Biochemist: The target is a prophage protein from Pectobacterium, possibly a single domain of it.

Target sequence: MNGQHLEVVTCVEHANVMNKQARAVLSMWLDSLSNEAQDEEEANLVAAVLSLVAGAINHLDKATEVRNAPTSTK

Starting nanobody sequence: EVQLVESGGGVVQPGRSLRLSCAASGFRIKYFSMHWVRQAPGKGLEWIGNILRDGSTSYNPSLKSLVTISRDDSTNTLYLQMNSLRAEDTAIYYCARSFDSRPGSDVSYLHSWGKGTLVTVSS

The two are predicted to dock like this:
């Protein structure tokens, strides 16, 4: 594998780390909001952005072959 | 800490119904896509269906007439209702979370998984 390929994979992994940090912050933000009407609009907006960031993570995980599924065969 | 704990499994006779529960902690399920997946002995993972943030559901076409997914946001619990159980429904049943609103037929997109609950359909 040439140096350009390794460099691309490394950049993808770094971008994915940043996305996972963003997901953590968005999750904490969502958790801080109540279920009451005064927070409902904000919670829906945060959840929507969280969904987009998680989608990006899922694509990047697949590109680097990271999997989170259980592997039990009992 | 994100945790998913399935319960309600056990031994059940063919033709009977069973409802599985998935208690979630560390997050509020109303803001995520929640899924049920099963694994029969010696087989791969089989996606059962999901429920999205807006409450809409999608199901594996081969199971659609037999299963119903619901959730109770006030108790933070996901449910799987299974009817007319058959021996081939014997499996470990998992609940899982995804952030993505796409169908969960590709289980590799599921982020957090429970430990599973065993359902054995046997006479």
């Amino acid at each position: 594998m040439n140096g350009q390929h390794l460099e691309v994979v490394t950049c993808v992994e770094h971008a994915n780390v940043m996305n996972k940090q963003a997901r953590a912050v968005l999750s904490m933000w969502l958790d801080s909001l109540s279920n009451e009407a005064q927070d409902e609009e904000e919670a829906n907006l945060v959840a929507a952005v969280l969904s987009l960031v998680a989608g990006a993570i899922n694509h990047l995980d697949k590109a680097t072959e990271v999997r989170n599924a259980p592997t039990s065969t009992k | 800490e994100v945790q998913l704990v399935e319960s309600g499994g056990g031994v059940v006779q063919p033709g009977r119904s069973l409802r599985l529960s998935c208690a979630a902690s560390g997050f509020r399920i109303k803001y995520f896509s929640m899924h049920w997946v099963r694994q029969a002995p010696g087989k791969g993972l089989e996606w059962i269906g999901n429920i999205l943030r807006d409450g809409s559901t999608s199901y594996n076409p081969s199971l659609k007439s037999l299963v119903t997914i619901s959730r109770d946001d006030s108790t933070n619990t996901l449910y799987l209702q299974m009817n007319s159980l058959r021996a081939e429904d014997t499996a470990i049943y998992y609940c899982a979370r995804s952030f993505d609103s796409r169908p969960g037929s590709d289980v590799s997109y599921l982020h957090s998984w429970g430990k599973g609950t065993l359902v054995t359909v046997s006479s």

Structural biologist: All the complexes and binding outcomes here are computed predictions, not measurements.

Biochemist: Numbering sequentially along each chain, suppose the nanobody acquires R53Y in CDR2. Which way would binding move?

Structural biologist: Downward, most likely, so the starting design remains the current lead. Neither version is placed reliably on the target, so I can't say what the arginine or tyrosine touches.

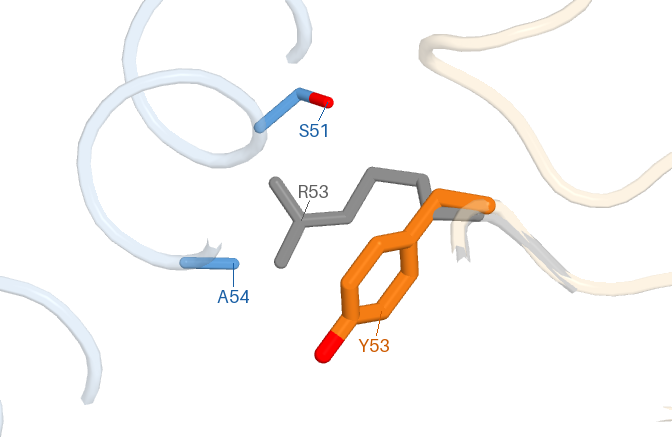
R53Y near target S51 and A54 (blue), with the old side chain gray, the new one orange, and the old binder overlaid on the new pose. Dashes in these pictures mark polar contacts in a single prediction; the text goes by what most predictions agree on, which may be fewer bonds.

Biochemist: Any binding benefit from R102E in CDR3?

Structural biologist: No predicted benefit, no harm. Reversing the charge leaves the binding geometry uncertain, and the substitution isn't kept.

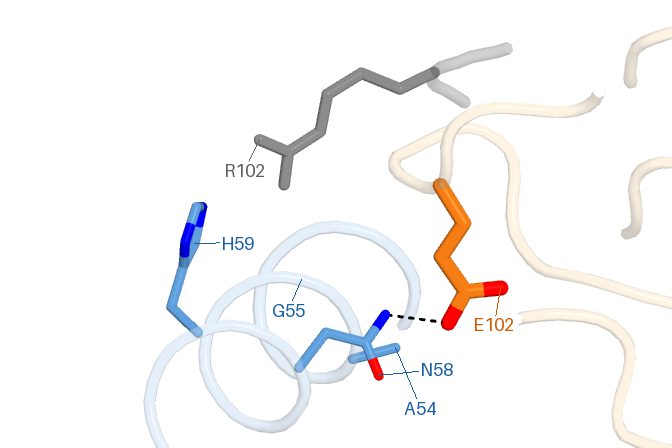
R102E with target A54, G55, N58 and H59.

Biochemist: What verdict would you give R53P+R102D+Y109Q+L110F, spanning CDR2 and CDR3?

Structural biologist: Unfavourable; predicted binding goes down. With four substitutions and no dependable pose, I can't single out a cause.

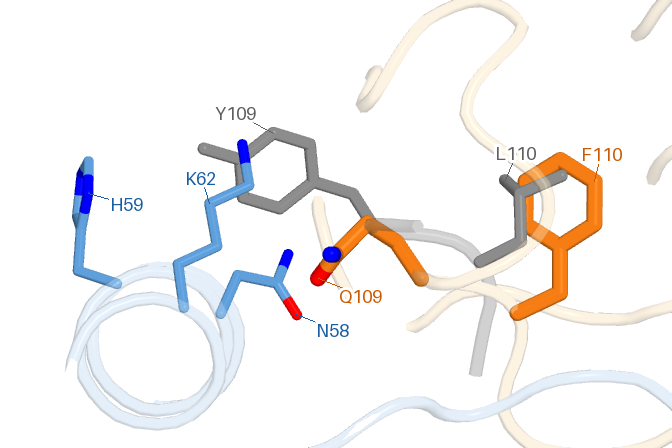
Y109Q+L110F with target N58, H59 and K62.

Biochemist: If the current lead takes R28Y+F32T+F99P+D106M, in CDR1 and CDR3, where does binding go?

Structural biologist: Down, according to the prediction. Proline might constrain CDR3 awkwardly, but the docking is too uncertain to tell.

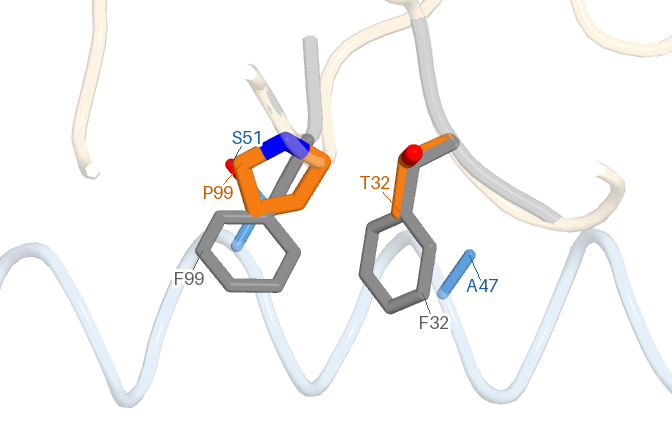
F32T+F99P near target A47 and S51, with the old binder overlaid on the new pose.

Biochemist: Is anything gained from R102G?

Structural biologist: No gain or loss is predicted, and the pose stays unresolved. Since glutamate and glycine are both tolerated, this arginine probably contributes little to the starting design.

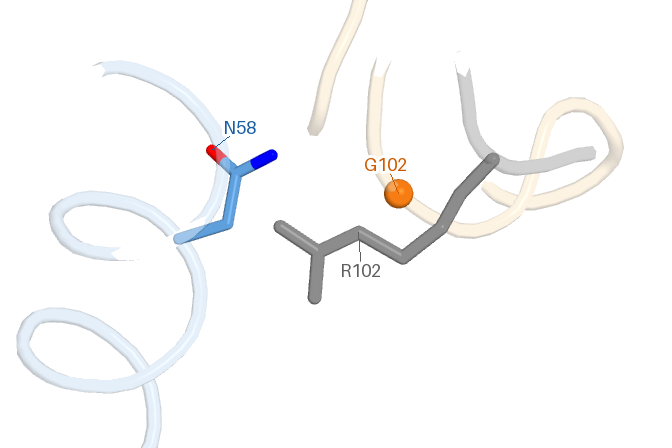
R102G near target N58, with the old binder overlaid on the new pose.

Biochemist: Your verdict on F99A in CDR3?

Structural biologist: Unfavourable; modelled binding falls. There are no trustworthy contacts to compare, but the aromatic ring may supply packing that a methyl group cannot.

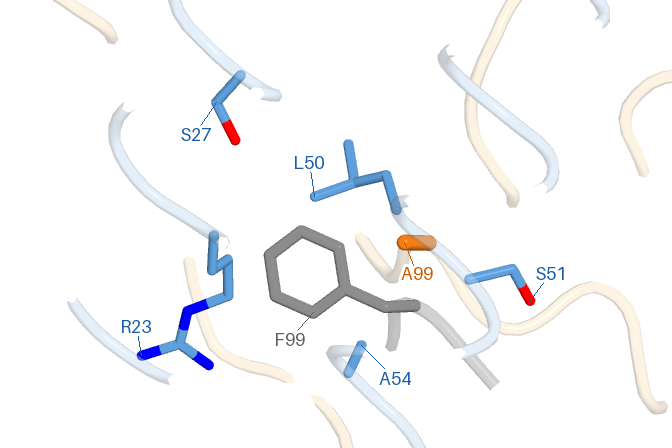
F99A with target R23, S27, L50, S51 and A54.

Biochemist: Which way would R28A+K30M+D100Y+D106I move binding?

Structural biologist: Most likely downward. This candidate strips four charges from CDR1 and CDR3, but without a settled pose I can't say which change matters.

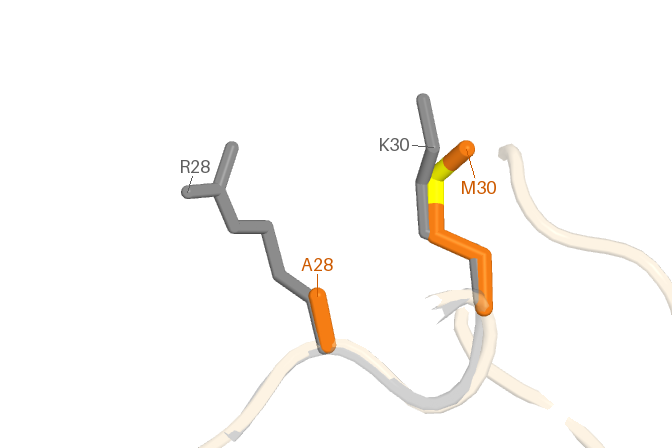
R28A+K30M, with the old binder overlaid on the new pose and no target residue close enough to draw.

Biochemist: Any benefit from K30Q alone, in CDR1?

Structural biologist: None. It's a predicted liability. The lysine's positive charge may suit this acidic target, though no reliable contact confirms that.

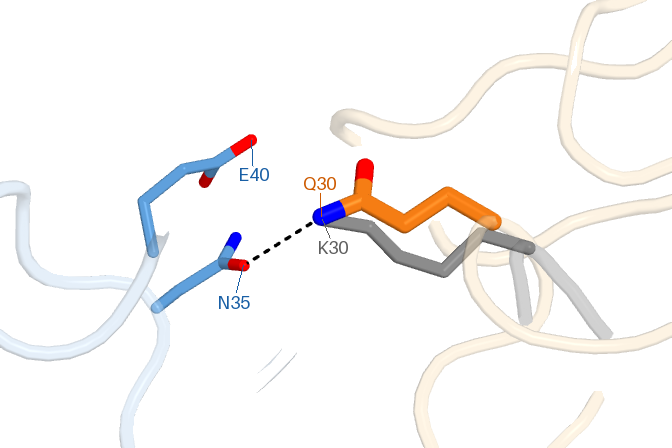
K30Q with target N35 and E40.

Biochemist: How would you judge Y109H in CDR3?

Structural biologist: Neutral; computed binding is flat. The smaller ring seems tolerated while placement is still uncertain, and the current lead keeps its tyrosine.

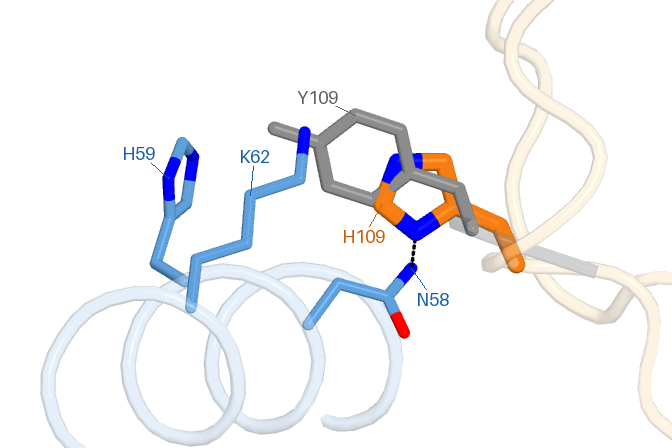
Y109H with target N58, H59 and K62.

Biochemist: Suppose CDR3 acquires H111T. Where would binding move?

Structural biologist: Probably nowhere; the prediction stays flat. No clear docking emerges, and the histidine stays.

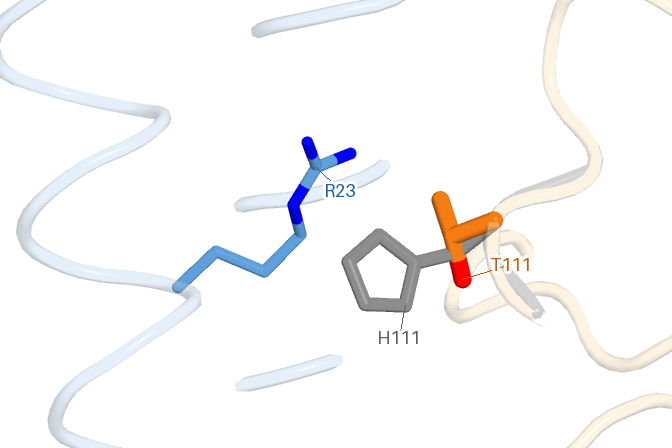
H111T near target R23, with the old binder overlaid on the new pose.

Biochemist: Does binding benefit from R28P+Y31A+F32W+Y109H?

Structural biologist: No, it's expected to suffer. Y109H alone is neutral, which casts suspicion on the three CDR1 substitutions, but the pose is too doubtful to say more.

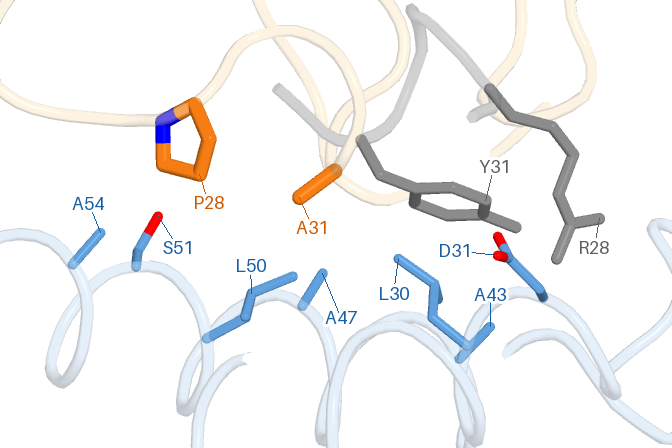
R28P+Y31A with target residues including L30, D31, A43 and A47.

Biochemist: What's the verdict on F99S?

Structural biologist: Unfavourable; predicted binding drops, again without a reliable pose. Both alanine and serine fall short here, suggesting that this position needs a large hydrophobic side chain.

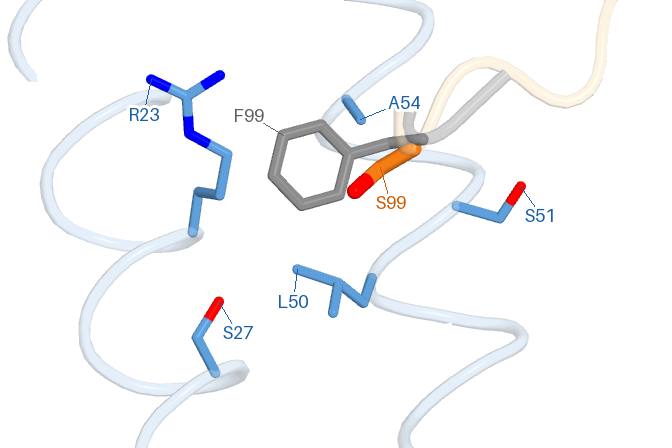
F99S with target R23, S27, L50, S51 and A54.

Biochemist: If the current lead, still the starting sequence, acquires L110M in CDR3, which way does binding go?

Structural biologist: Upward, the prediction says, and this candidate becomes the current lead. It now has an interpretable pose, yet M110 makes no consistent contact with the target. The flexible methionine may help the loop settle, but the contacts don't explain the gain.

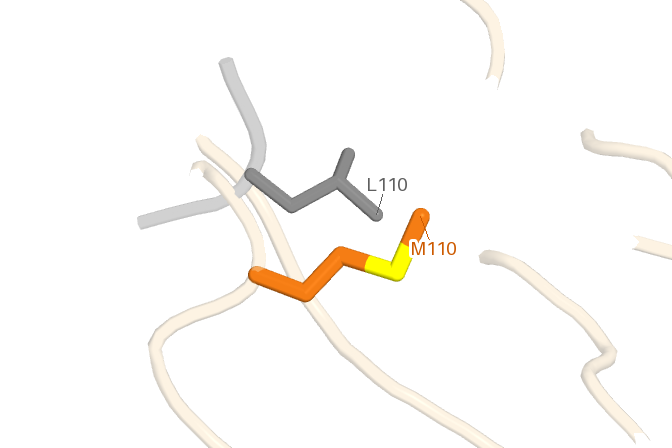
L110M, with no target residue close enough to draw.

Biochemist: Any benefit from adding D100Y+S101D+G104S+H111Q, all in CDR3?

Structural biologist: Beforehand, the binder's D100 backbone hydrogen-bonds to target S51, while S101 rests against target A54 and hydrogen-bonds to target N58. G104 and H111 have no stable partners. And yes, there's a predicted benefit, so all four substitutions join the current lead.

The pose shifts. Y100 lies against target G55, the D101 backbone takes over the bond to S51, Q111 grazes target R23, and S104 has no regular contact. Elsewhere, binder D106 gains a salt bridge to target K62, binder S108 a hydrogen bond to target N58, and binder R28 one to the backbone of target S34. A helical glycine leaves room for a ring, which may suit tyrosine, but no single substitution can take the credit.

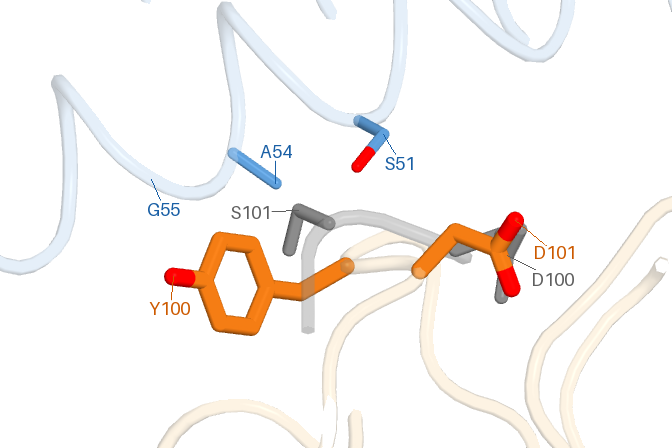
D100Y+S101D near target S51, A54 and G55, with the old binder overlaid on the new pose.

Biochemist: What verdict would you give R28S+K30R+D101N+D106N?

Structural biologist: In the current lead, R28 engages target S34 and N35, K30 brushes target E40, the D101 backbone bonds to target S51, and D106 pairs with target K62. The verdict is strongly unfavourable; predicted binding falls sharply. The candidate no longer docks convincingly. Losing the salt bridge is a plausible contributor, since asparagine is uncharged, but the other substitutions could matter too.

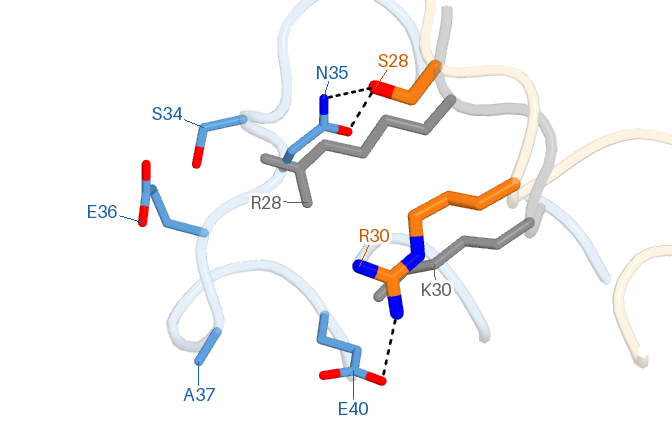
R28S+K30R with target S34, N35, E36, A37 and E40.

Biochemist: The binder's Y100 lies against target G55. Which direction would Y100H take binding?

Structural biologist: Downward, most likely. Histidine still covers G55 and adds a hydrogen bond to the backbone of target S51, while binder R53 gains one to the backbone of target A47. Tyrosine's broader ring may simply pack better. Extra hydrogen bonds need not help, because their partners must first give up water.

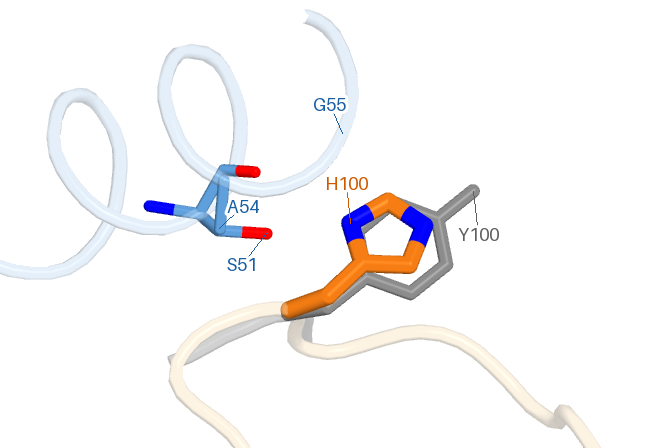
Y100H with target S51, A54 and G55.

Biochemist: Any binding benefit from R28Y+Y31W+R53K+D106M?

Structural biologist: That involves all three loops. Besides the R28 and D106 contacts, binder Y31 nestles against target L30, A43 and N44, and binder R53 touches target A47 and bonds to the N44 backbone. There's no benefit; it's a large predicted liability. The pose becomes unreliable, perhaps because several anchors change together: tryptophan may crowd the tyrosine's site, and methionine cannot form a salt bridge.

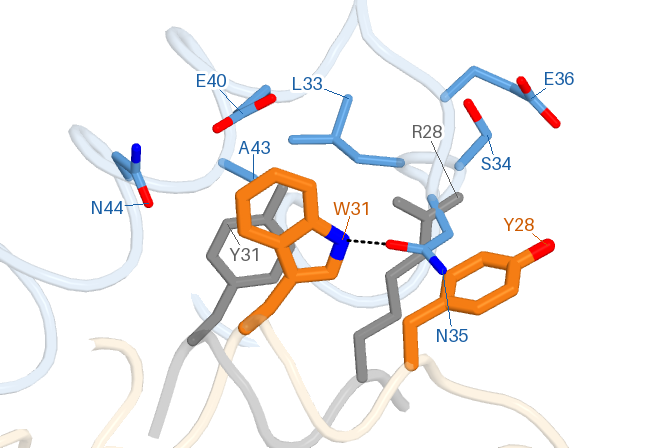
R28Y+Y31W with target residues including S34, N35, E40, A43 and N44.

Biochemist: How would you judge F32S in CDR1?

Structural biologist: The phenylalanine sits against target L30. Replacing it is highly favourable; predicted binding rises greatly, making this the current lead. S32 has no lasting target contact, and binder R28 loses its bond to target S34, but binder Q111 now presses against target R23 and hydrogen-bonds to it. My inference is that the bulky ring hinders the seating of the rest of the interface.

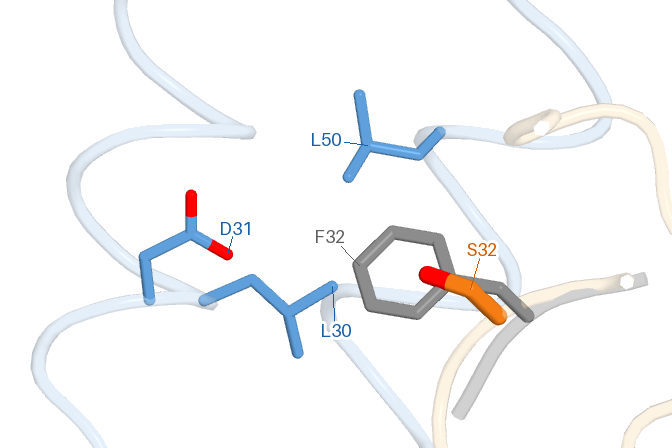
F32S with target L30, D31 and L50.

Biochemist: If the current lead acquires R102D in CDR3, where does binding move?

Structural biologist: R102 has no persistent target partner. Binding most likely moves downward, so the arginine stays. Aspartate finds no partner either, leaving the loss unexplained by contacts. Charge alone is a doubtful explanation, since glutamate is neutral for predicted binding in the starting design.

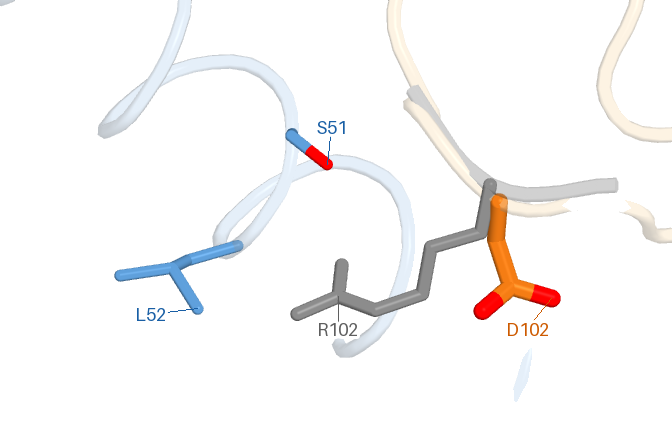
R102D with target S51 and L52.

Biochemist: Which design comes out best overall?

Structural biologist: The one carrying F32S+D100Y+S101D+G104S+L110M+H111Q. It is predicted to bind far better than the start, with a confidently modelled interface.

Its sequence is: EVQLVESGGGVVQPGRSLRLSCAASGFRIKYSSMHWVRQAPGKGLEWIGNILRDGSTSYNPSLKSLVTISRDDSTNTLYLQMNSLRAEDTAIYYCARSFYDRPSSDVSYMQSWGKGTLVTVSS

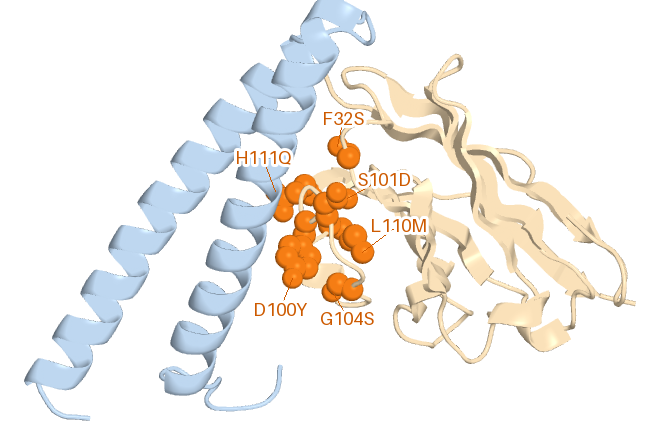
The whole final complex, with the target pale blue, the binder pale orange, and side chains that differ from the start as orange spheres.

Biochemist: So what does this target want from a binder?

Structural biologist: The predictions favour aromatic rings laid against its helices. Binder Y31 meets target L30, E40, A43 and N44. Binder F99 meets target R23, S27 and L50, with a backbone-to-backbone hydrogen bond to S51. Binder Y100 covers target G55.

Polar partners surround that packing. Binder R97 forms a salt bridge with target D31, and binder D106 with target K62. Target N58 hydrogen-bonds with the binder's D106, S108 and Y109, target R23 with Q111, and target S51 with the D101 backbone. The binder's R28 and R53 lean on target N35 and A47, respectively. Many of these roles rest on modelled contacts rather than isolated substitutions.

Away from direct contact, the predictions favour a small serine at binder position 32 and methionine at 110. They argue against shrinking F99, against histidine at 100, glutamine at 30, tyrosine at 53 or aspartate at 102, and against replacing several anchoring residues at once.